The starting design is an 86-residue helical minibinder, modelled against an EF-hand domain-containing protein from flowering plants (Mesangiospermae). The target sequence may be just one domain of that protein.

Target: MESAVVLREWFDRVDAARTGNITAPQLQSALAVGNLDFPLSVVQQMIRMYDFDRNGTMSFEEFLALNKFLQKVQSVFSTLERGRGFLSLEEVYEALIKLGFSLDSPAFYTVCESFDKSKKGMVHLDEFISLCIFVQSARNMFNSFDTSKQGRVSLDFNQFVYCTANCRI

Starting design: SLKELRKELVKELKEIDNPYEFNIAVPLAIIKFLEATNLKDPEAYEEFKKLVLELAKERSPEEYEHVKKRFEIELKEFKEKKKKLQ

A model of the two together, with the target as the first chain:
Amino acid sequence: MESAVVLREWFDRVDAARTGNITAPQLQSALAVGNLDFPLSVVQQMIRMYDFDRNGTMSFEEFLALNKFLQKVQSVFSTLERGRGFLSLEEVYEALIKLGFSLDSPAFYTVCESFDKSKKGMVHLDEFISLCIFVQSARNMFNSFDTSKQGRVSLDFNQFVYCTANCRI
Amino acid sequence: SLKELRKELVKELKEIDNPYEFNIAVPLAIIKFLEATNLKDPEAYEEFKKLVLELAKERSPEEYEHVKKRFEIELKEFKEKKKKLQ
Repeated sequence: MESAVVLREWFDRVDAARTGNITAPQLQSALAVGNLDFPLSVVQQMIRMYDFDRNGTMSFEEFLALNKFLQKVQSVFSTLERGRGFLSLEEVYEALIKLGFSLDSPAFYTVCESFDKSKKGMVHLDEFISLCIFVQSARNMFNSFDTSKQGRVSLDFNQFVYCTANCRI
Repeated sequence: SLKELRKELVKELKEIDNPYEFNIAVPLAIIKFLEATNLKDPEAYEEFKKLVLELAKERSPEEYEHVKKRFEIELKEFKEKKKKLQ
């Protein structure tokens, strides 16, 4: 079964009203069928990451892009977790490097602390996915302001609130 | 034709390496098989279930438990949907 064919069939079953778009609750239900349970806030962030029109829904093309991202994140997680079901913080750092993220120590430990629910330095797959969604969203927001690719942006207070609101959760 | 559908669905599942893709494809395959039988051939359904569970067992304990759960859920939901349409 080709991945795109499976995902099209899945999307079409979720989009029962045939609007061409799915809502956050519909996406949450679809991910749960794939054995990925997330709170609605995380699912809303997944949609926001791809929702250029800001209508709070996801088209098939956006759904396909999300699923490719999820497949990549899970693949990196599986390579490092070695059957334990979680990553150590050192392994989370290595995983982020493999996904193309380079965080300094203050950023890295702050992010890990936010997503490691147990506070035991054991990051499970759902926590790791949520962490990657946040870091990717933050990078997308940063890049949208860093048009000259300087690696630095100047934001006024309102722009900062805008960025953080788009990455929250 | 049910034997052919069963063989096709199991073959397609065998070709999936990625656990996320497998977890998505299994419920779709169960739904397709339930729709094809419409609860009128319980022996065909049980043979399909047996083959898919054996496949999942060879893959991982997590995928095996997921498949067990999905067979229960999809069958229950299919029966409930059918009652409401009566």

Every structure here is predicted, and every verdict on binding is drawn from those structures rather than from measurement.

The binder rests mainly on its second helix. Its Tyr20 lies against target Leu36 and hydrogen-bonds to Asn67, its Ile24 and Leu28 meet target Trp10, and its Lys32 forms a salt bridge with target Glu9. From the fourth helix, His66 and Arg70 reach target Val33. Each candidate is built from, and compared with, the current lead, which at first is this design.

What happens with Glu21→Leu, in the binder's second helix?

Result: The candidate is predicted to bind more tightly and becomes the current lead. Glutamate hydrogen-bonds to target Ser3 and Gln71. Leucine gives up those bonds but stays against both residues and also reaches Val6 and Leu7, while the backbone of binder Tyr20 gains a hydrogen bond to target Gln74. Covering this nonpolar patch is probably worth more than polar bonds for which water competes.

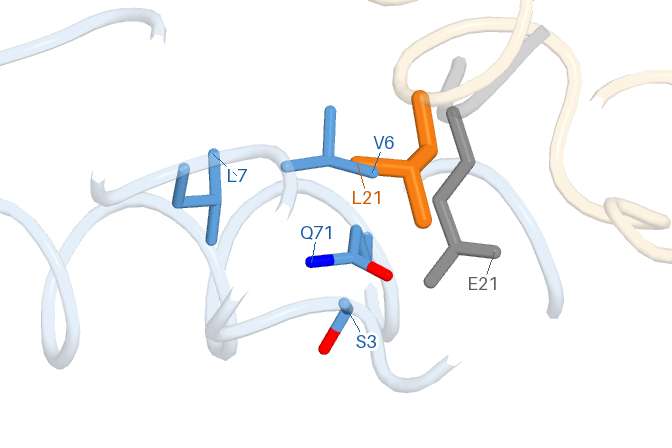
Glu21→Leu is shown with the old side chain in gray, the new one in orange, and target Ser3, Val6, Leu7 and Gln71 in blue. Only one of the repeated predictions is pictured each time, with dashes for its possible hydrogen bonds; some don't hold up in repeat predictions, and the text doesn't count them.

What does Glu63→Ile do in the fourth helix?

Result: Predicted binding is essentially unchanged, and the current lead stays. Neither side chain keeps a steady contact with the target, so the added nonpolar surface has no evident partner.

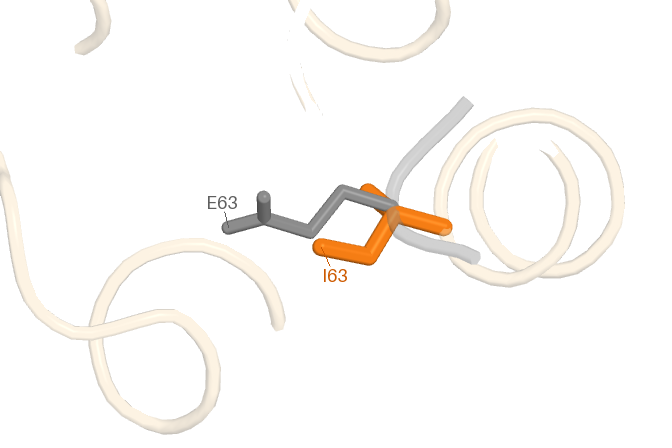
Glu63→Ile is shown with no target residue near enough to draw.

How does the second helix take Tyr20→Trp together with Asn23→Gln?

Result: The modelled interface deteriorates, and the pair is dropped. Tryptophan keeps the hydrogen bonds to target Asn67 and Gln74 but loses tyrosine's contact with Leu31. Glutamine bonds to the backbone of target Gly34 and leaves Asn35. Binder His66 also loses its bond to the backbone of target Val33. The larger side chains may shift the fit, though neither can be blamed alone.

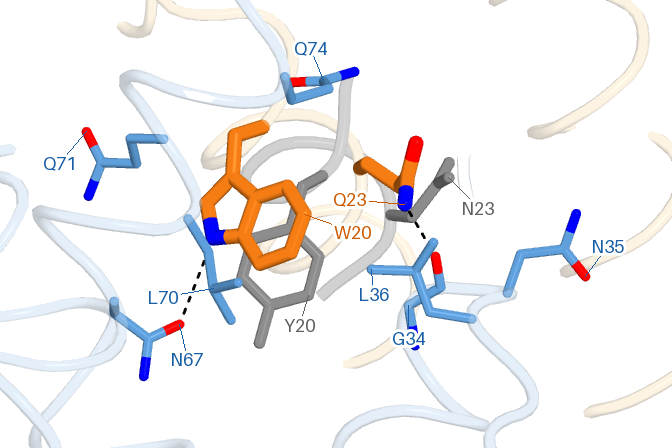
Tyr20→Trp and Asn23→Gln appear with target Gly34, Asn35, Leu36, Asn67 and Gln74.

What about Ile24→Trp with Ile31→Asp, farther along that helix?

Result: The candidate scores about level with the current lead and is not kept. Isoleucine 24 touches target Trp10, whereas tryptophan also reaches Leu7, Leu31, Phe63 and their neighbours and bonds to the backbone of Ala30. Aspartate turns a glancing contact with target Arg13 into a salt bridge. Binder Asn18, however, loses its hold on target Gln71. More contacts need not mean tighter predicted binding.

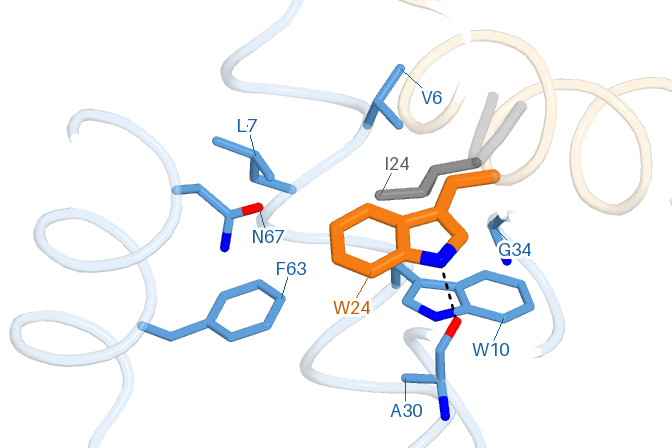
Ile24→Trp is shown among target Leu7, Trp10, Ala30, Phe63 and Asn67.

What follows from Asn18→Arg, in the loop before the second helix, plus Tyr20→Gln?

Result: The pair is predicted to weaken binding and is set aside. Arginine only grazes the target, losing asparagine's bond to the Gln71 backbone. Glutamine barely reaches target Gln74, whereas tyrosine fills a site lined by Leu31, Leu36, Asn67 and Leu70. Either loss could contribute.

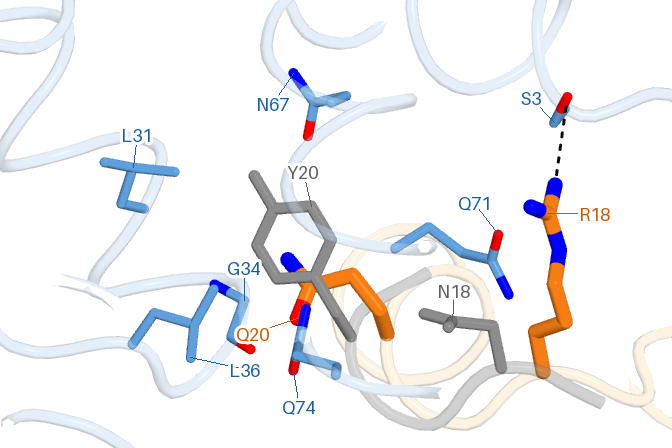
Asn18→Arg and Tyr20→Gln appear with target Leu31, Leu36, Asn67, Gln71 and Gln74.

How do Leu21→Met and Leu28→Val fare on the contact face?

Result: The predicted effect is neutral, so both leucines stay. Methionine covers the same target residues as Leu21, and valine keeps the contact with target Trp10 while adding Glu9. These positions seem to tolerate some variation in nonpolar shape.

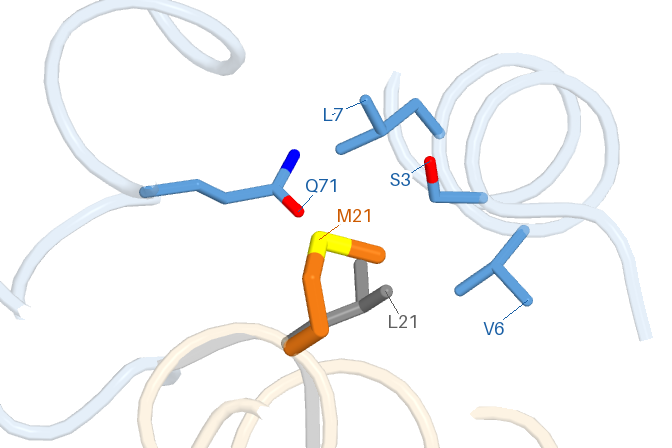
Leu21→Met is shown beside target Ser3, Val6, Leu7 and Gln71.

What if Asn23→Gln is paired with Tyr20→Leu?

Result: This candidate scores far below the current lead and is discarded. Leucine still meets target Leu36 and Leu70, but it misses Leu31 and has no hydroxyl to bond with Asn67. Glutamine again leaves target Asn35, and binder Asn18 and His66 lose their bonds to the target backbone. Since the tryptophan candidate also carries Gln23 and suffers less, position 20 appears to prefer an aromatic ring that can hydrogen-bond.

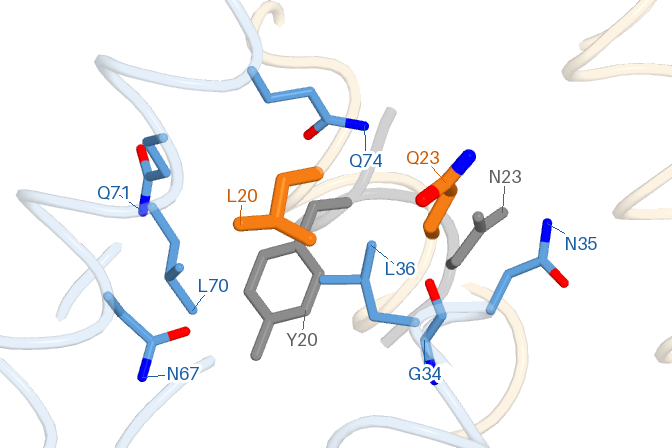
Tyr20→Leu and Asn23→Gln appear with target Gly34, Asn35, Leu36, Asn67 and Leu70.

Where does Glu12→Phe, in the first helix, take the design when combined with Leu21→Glu?

Result: The predicted effect is negative, and the current lead holds. Position 12 trades contact with target Met1 for Val6. Glutamate 21 recovers its bonds to target Ser3 and Gln71 but leaves Val6 and Leu7, and binder Tyr20 loses its backbone bond to Gln74. Phenylalanine apparently cannot make up for the missing leucine.

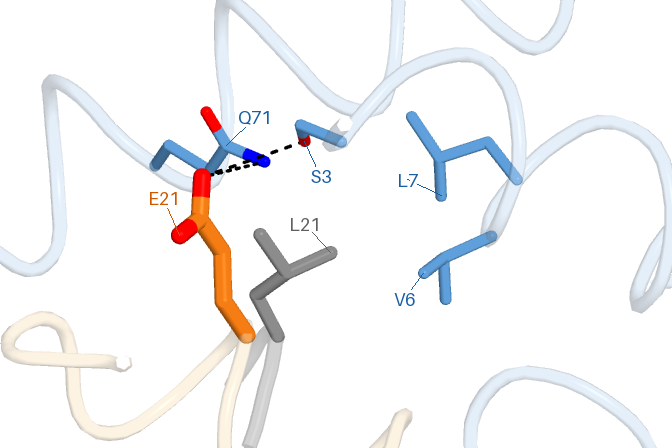
Leu21→Glu is shown with target Ser3, Val6, Leu7 and Gln71.

What comes of Glu62→Lys and Lys82→Leu, both in the fourth helix?

Result: The modelled interface improves, and both replacements enter the current lead. Lys62 brushes target Asn35, where glutamate has no steady contact, and position 82 makes no lasting contact either way. Elsewhere, binder Pro19, Tyr20 and Pro27 gain contacts with target Gln74, Gly34 and Trp10, respectively. The binder may settle a little differently, but the contacts do not show why.

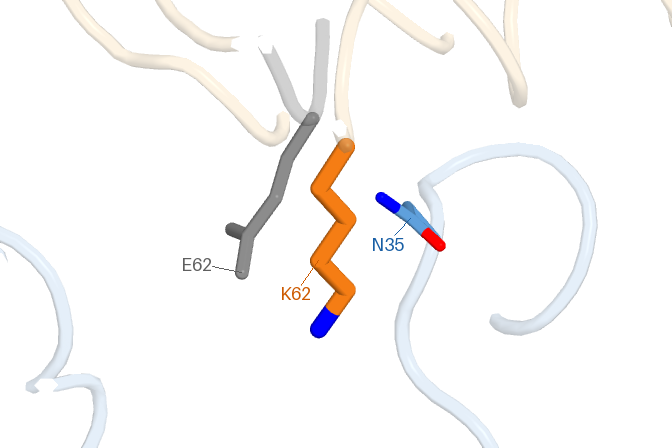
Glu62→Lys is shown near target Asn35.

And Leu21→Glu together with Lys62→Glu?

Result: The candidate is predicted to bind much more weakly, so Leu21 and Lys62 remain. Glutamate 21 again exchanges target Val6 and Leu7 for hydrogen bonds, while position 62 only skims Asn35 in either form. The new contacts of binder Pro19 and Pro27 vanish. This fits a nonpolar preference at 21 but leaves the share of position 62 unresolved.

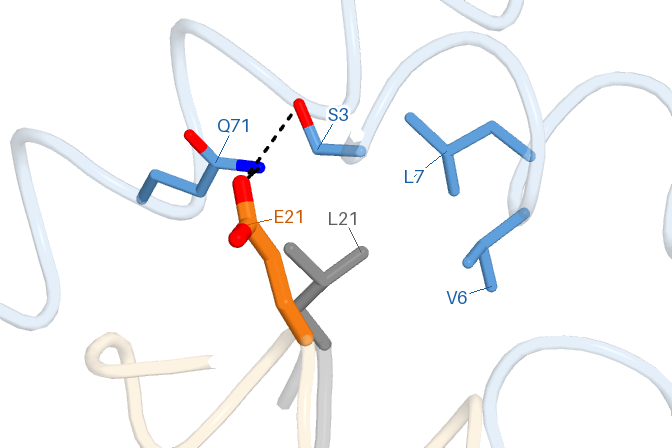
Leu21→Glu appears beside target Ser3, Val6, Leu7 and Gln71.

What is the effect of Asn23→Tyr in the second helix with Glu77→Asp in the fourth?

Result: The predicted effect is strongly negative, and neither is kept. In the current lead, Asn23 sits against target Gly34 and Glu77 pairs with target Arg13. The candidate cannot be placed reliably, so its contacts are unknown. A ring crowding the target backbone at Gly34 is only one possibility.

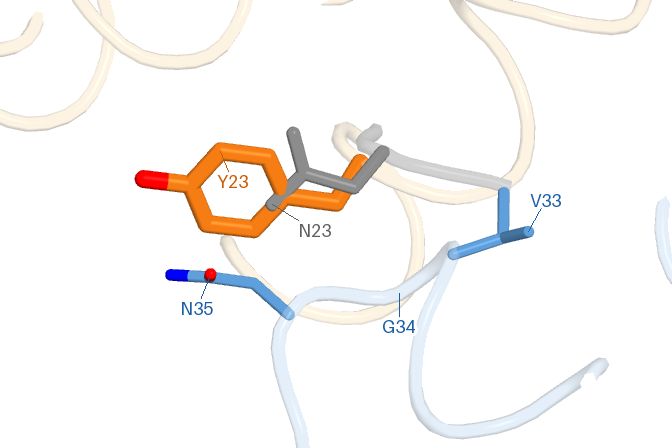
Asn23→Tyr is shown with target Val33, Gly34 and Asn35.

How does the design respond to Glu15→Tyr, in the first helix, with Ile24→Val?

Result: The modelled interface deteriorates sharply, and the current lead stands. Position 15 has no stable target contact before or after. Valine, one carbon smaller than isoleucine, keeps target Trp10 but loses Gly34, and binder His66 loses its bond to Val33. Underfilling at 24 is plausible, although an indirect effect of Tyr15 cannot be excluded.

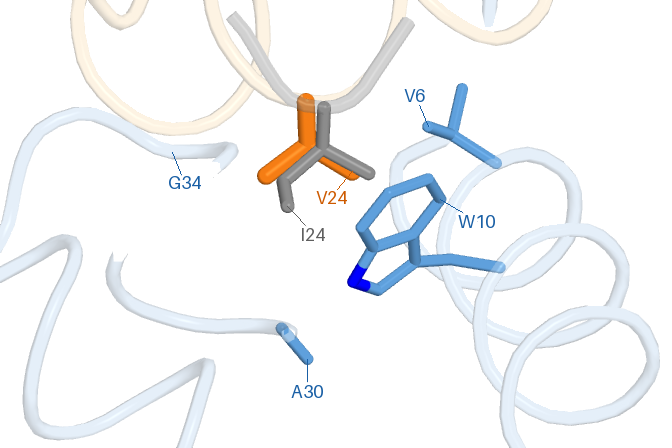
Ile24→Val is shown among target Val6, Trp10, Ala30 and Gly34.

What do Leu21→Asn and Ile31→Tyr do to the second helix's fit?

Result: They are predicted to weaken binding greatly and are dropped. Asparagine bonds to target Gln71 but gives up Ser3, Val6 and Leu7. Tyrosine only grazes target Arg13, against which isoleucine rests. Binder Asn18, Pro19 and Tyr20 also lose contacts. Once more, a polar residue at 21 accompanies a poorer prediction.

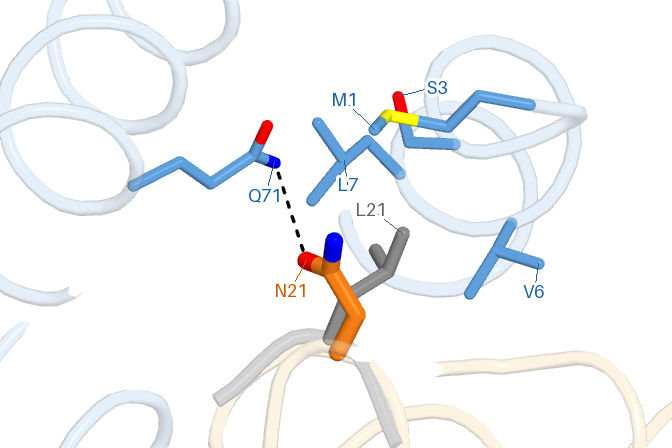
Leu21→Asn appears with target Met1, Ser3, Val6, Leu7 and Gln71.

What about Pro27→Ala, within the second helix, and Leu39→Gly, in the following loop?

Result: The candidate scores above the current lead and replaces it. Alanine touches target Trp10 and Val33 more lightly than proline does, and neither residue at 39 holds a target contact. Binder Leu28 gains target Val6, and binder Glu35 pairs with target Arg13 as Ile31, Glu74 and Glu77 release it. Removing a mid-helix proline may let the helix sit more comfortably, but neither replacement is tested alone.

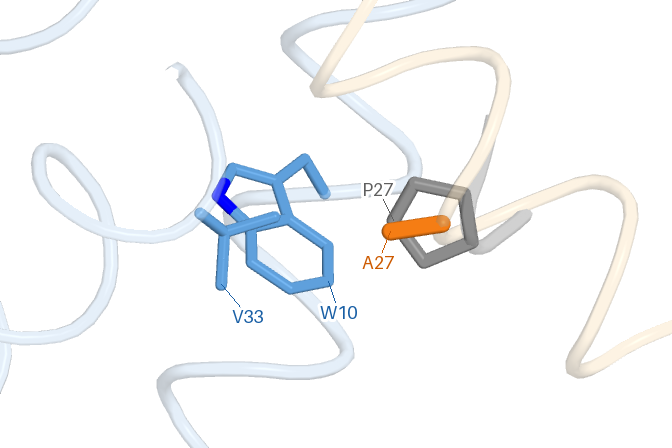
Pro27→Ala is shown beside target Trp10 and Val33.

What happens when Ile24→Glu comes with Arg70→Pro in the fourth helix?

Result: The candidate is predicted to bind far more weakly and is rejected. Ile24 and Arg70 rest on target Trp10 and Val33, respectively, and with both replaced no trustworthy arrangement emerges. Burying a charge or disrupting a helix with proline could each account for that.

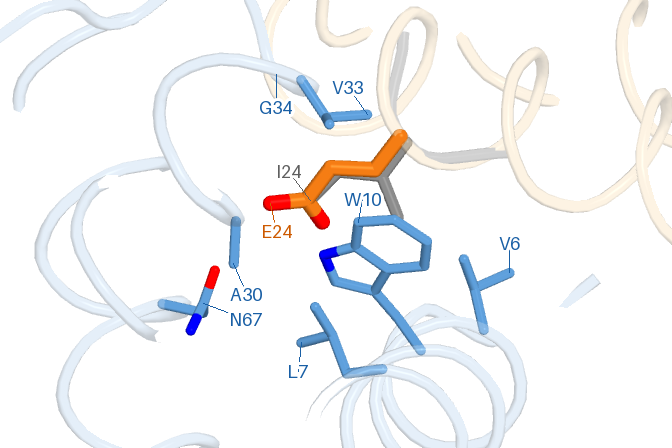
Ile24→Glu, laid onto the earlier design's pose, is shown with target Val6, Leu7, Trp10 and Val33.

What does Pro61→Glu do, early in the fourth helix?

Result: Predicted binding stays about the same, and proline is retained. Neither residue engages the target steadily, which may explain the indifference.

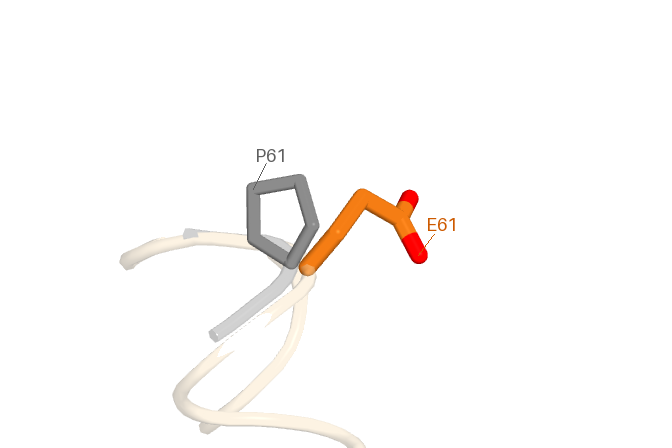
Pro61→Glu is shown with no target residue within drawing distance.

The best design overall carries Glu21→Leu, Pro27→Ala, Leu39→Gly, Glu62→Lys and Lys82→Leu. It scores far above the starting design, and its interface is predicted with confidence.

Final design: SLKELRKELVKELKEIDNPYLFNIAVALAIIKFLEATNGKDPEAYEEFKKLVLELAKERSPKEYEHVKKRFEIELKEFKEKLKKLQ

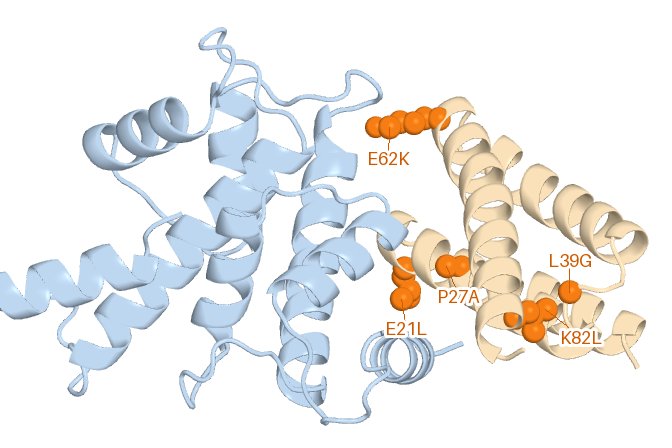
The whole final complex shows the target in pale blue and the binder in pale orange, with side chains that differ from the start as orange spheres.

What does this target want from a binder? The predictions favor a helix with a nonpolar contact face. Binder position 21 suits leucine, or apparently methionine, over target Val6 and Leu7. Position 20 suits tyrosine, which lies against target Leu31 and Leu36 and bonds to Asn67. Positions 24 and 28 suit nonpolar side chains against target Trp10, with 24 probably no smaller than isoleucine. Around this core, the favored design keeps a compact Asn23 by target Gly34, His66 bonded to the Val33 backbone, and salt bridges from Lys32 and Glu35 to target Glu9 and Arg13. Ala27 and Lys62 belong to favorable pairs, with their separate contributions unknown.

The predictions most clearly disfavor glutamate at 21. On the evidence of paired replacements, they also argue against asparagine there, losing the tyrosine at 20, enlarging 23, shrinking or charging 24, and putting proline at 70.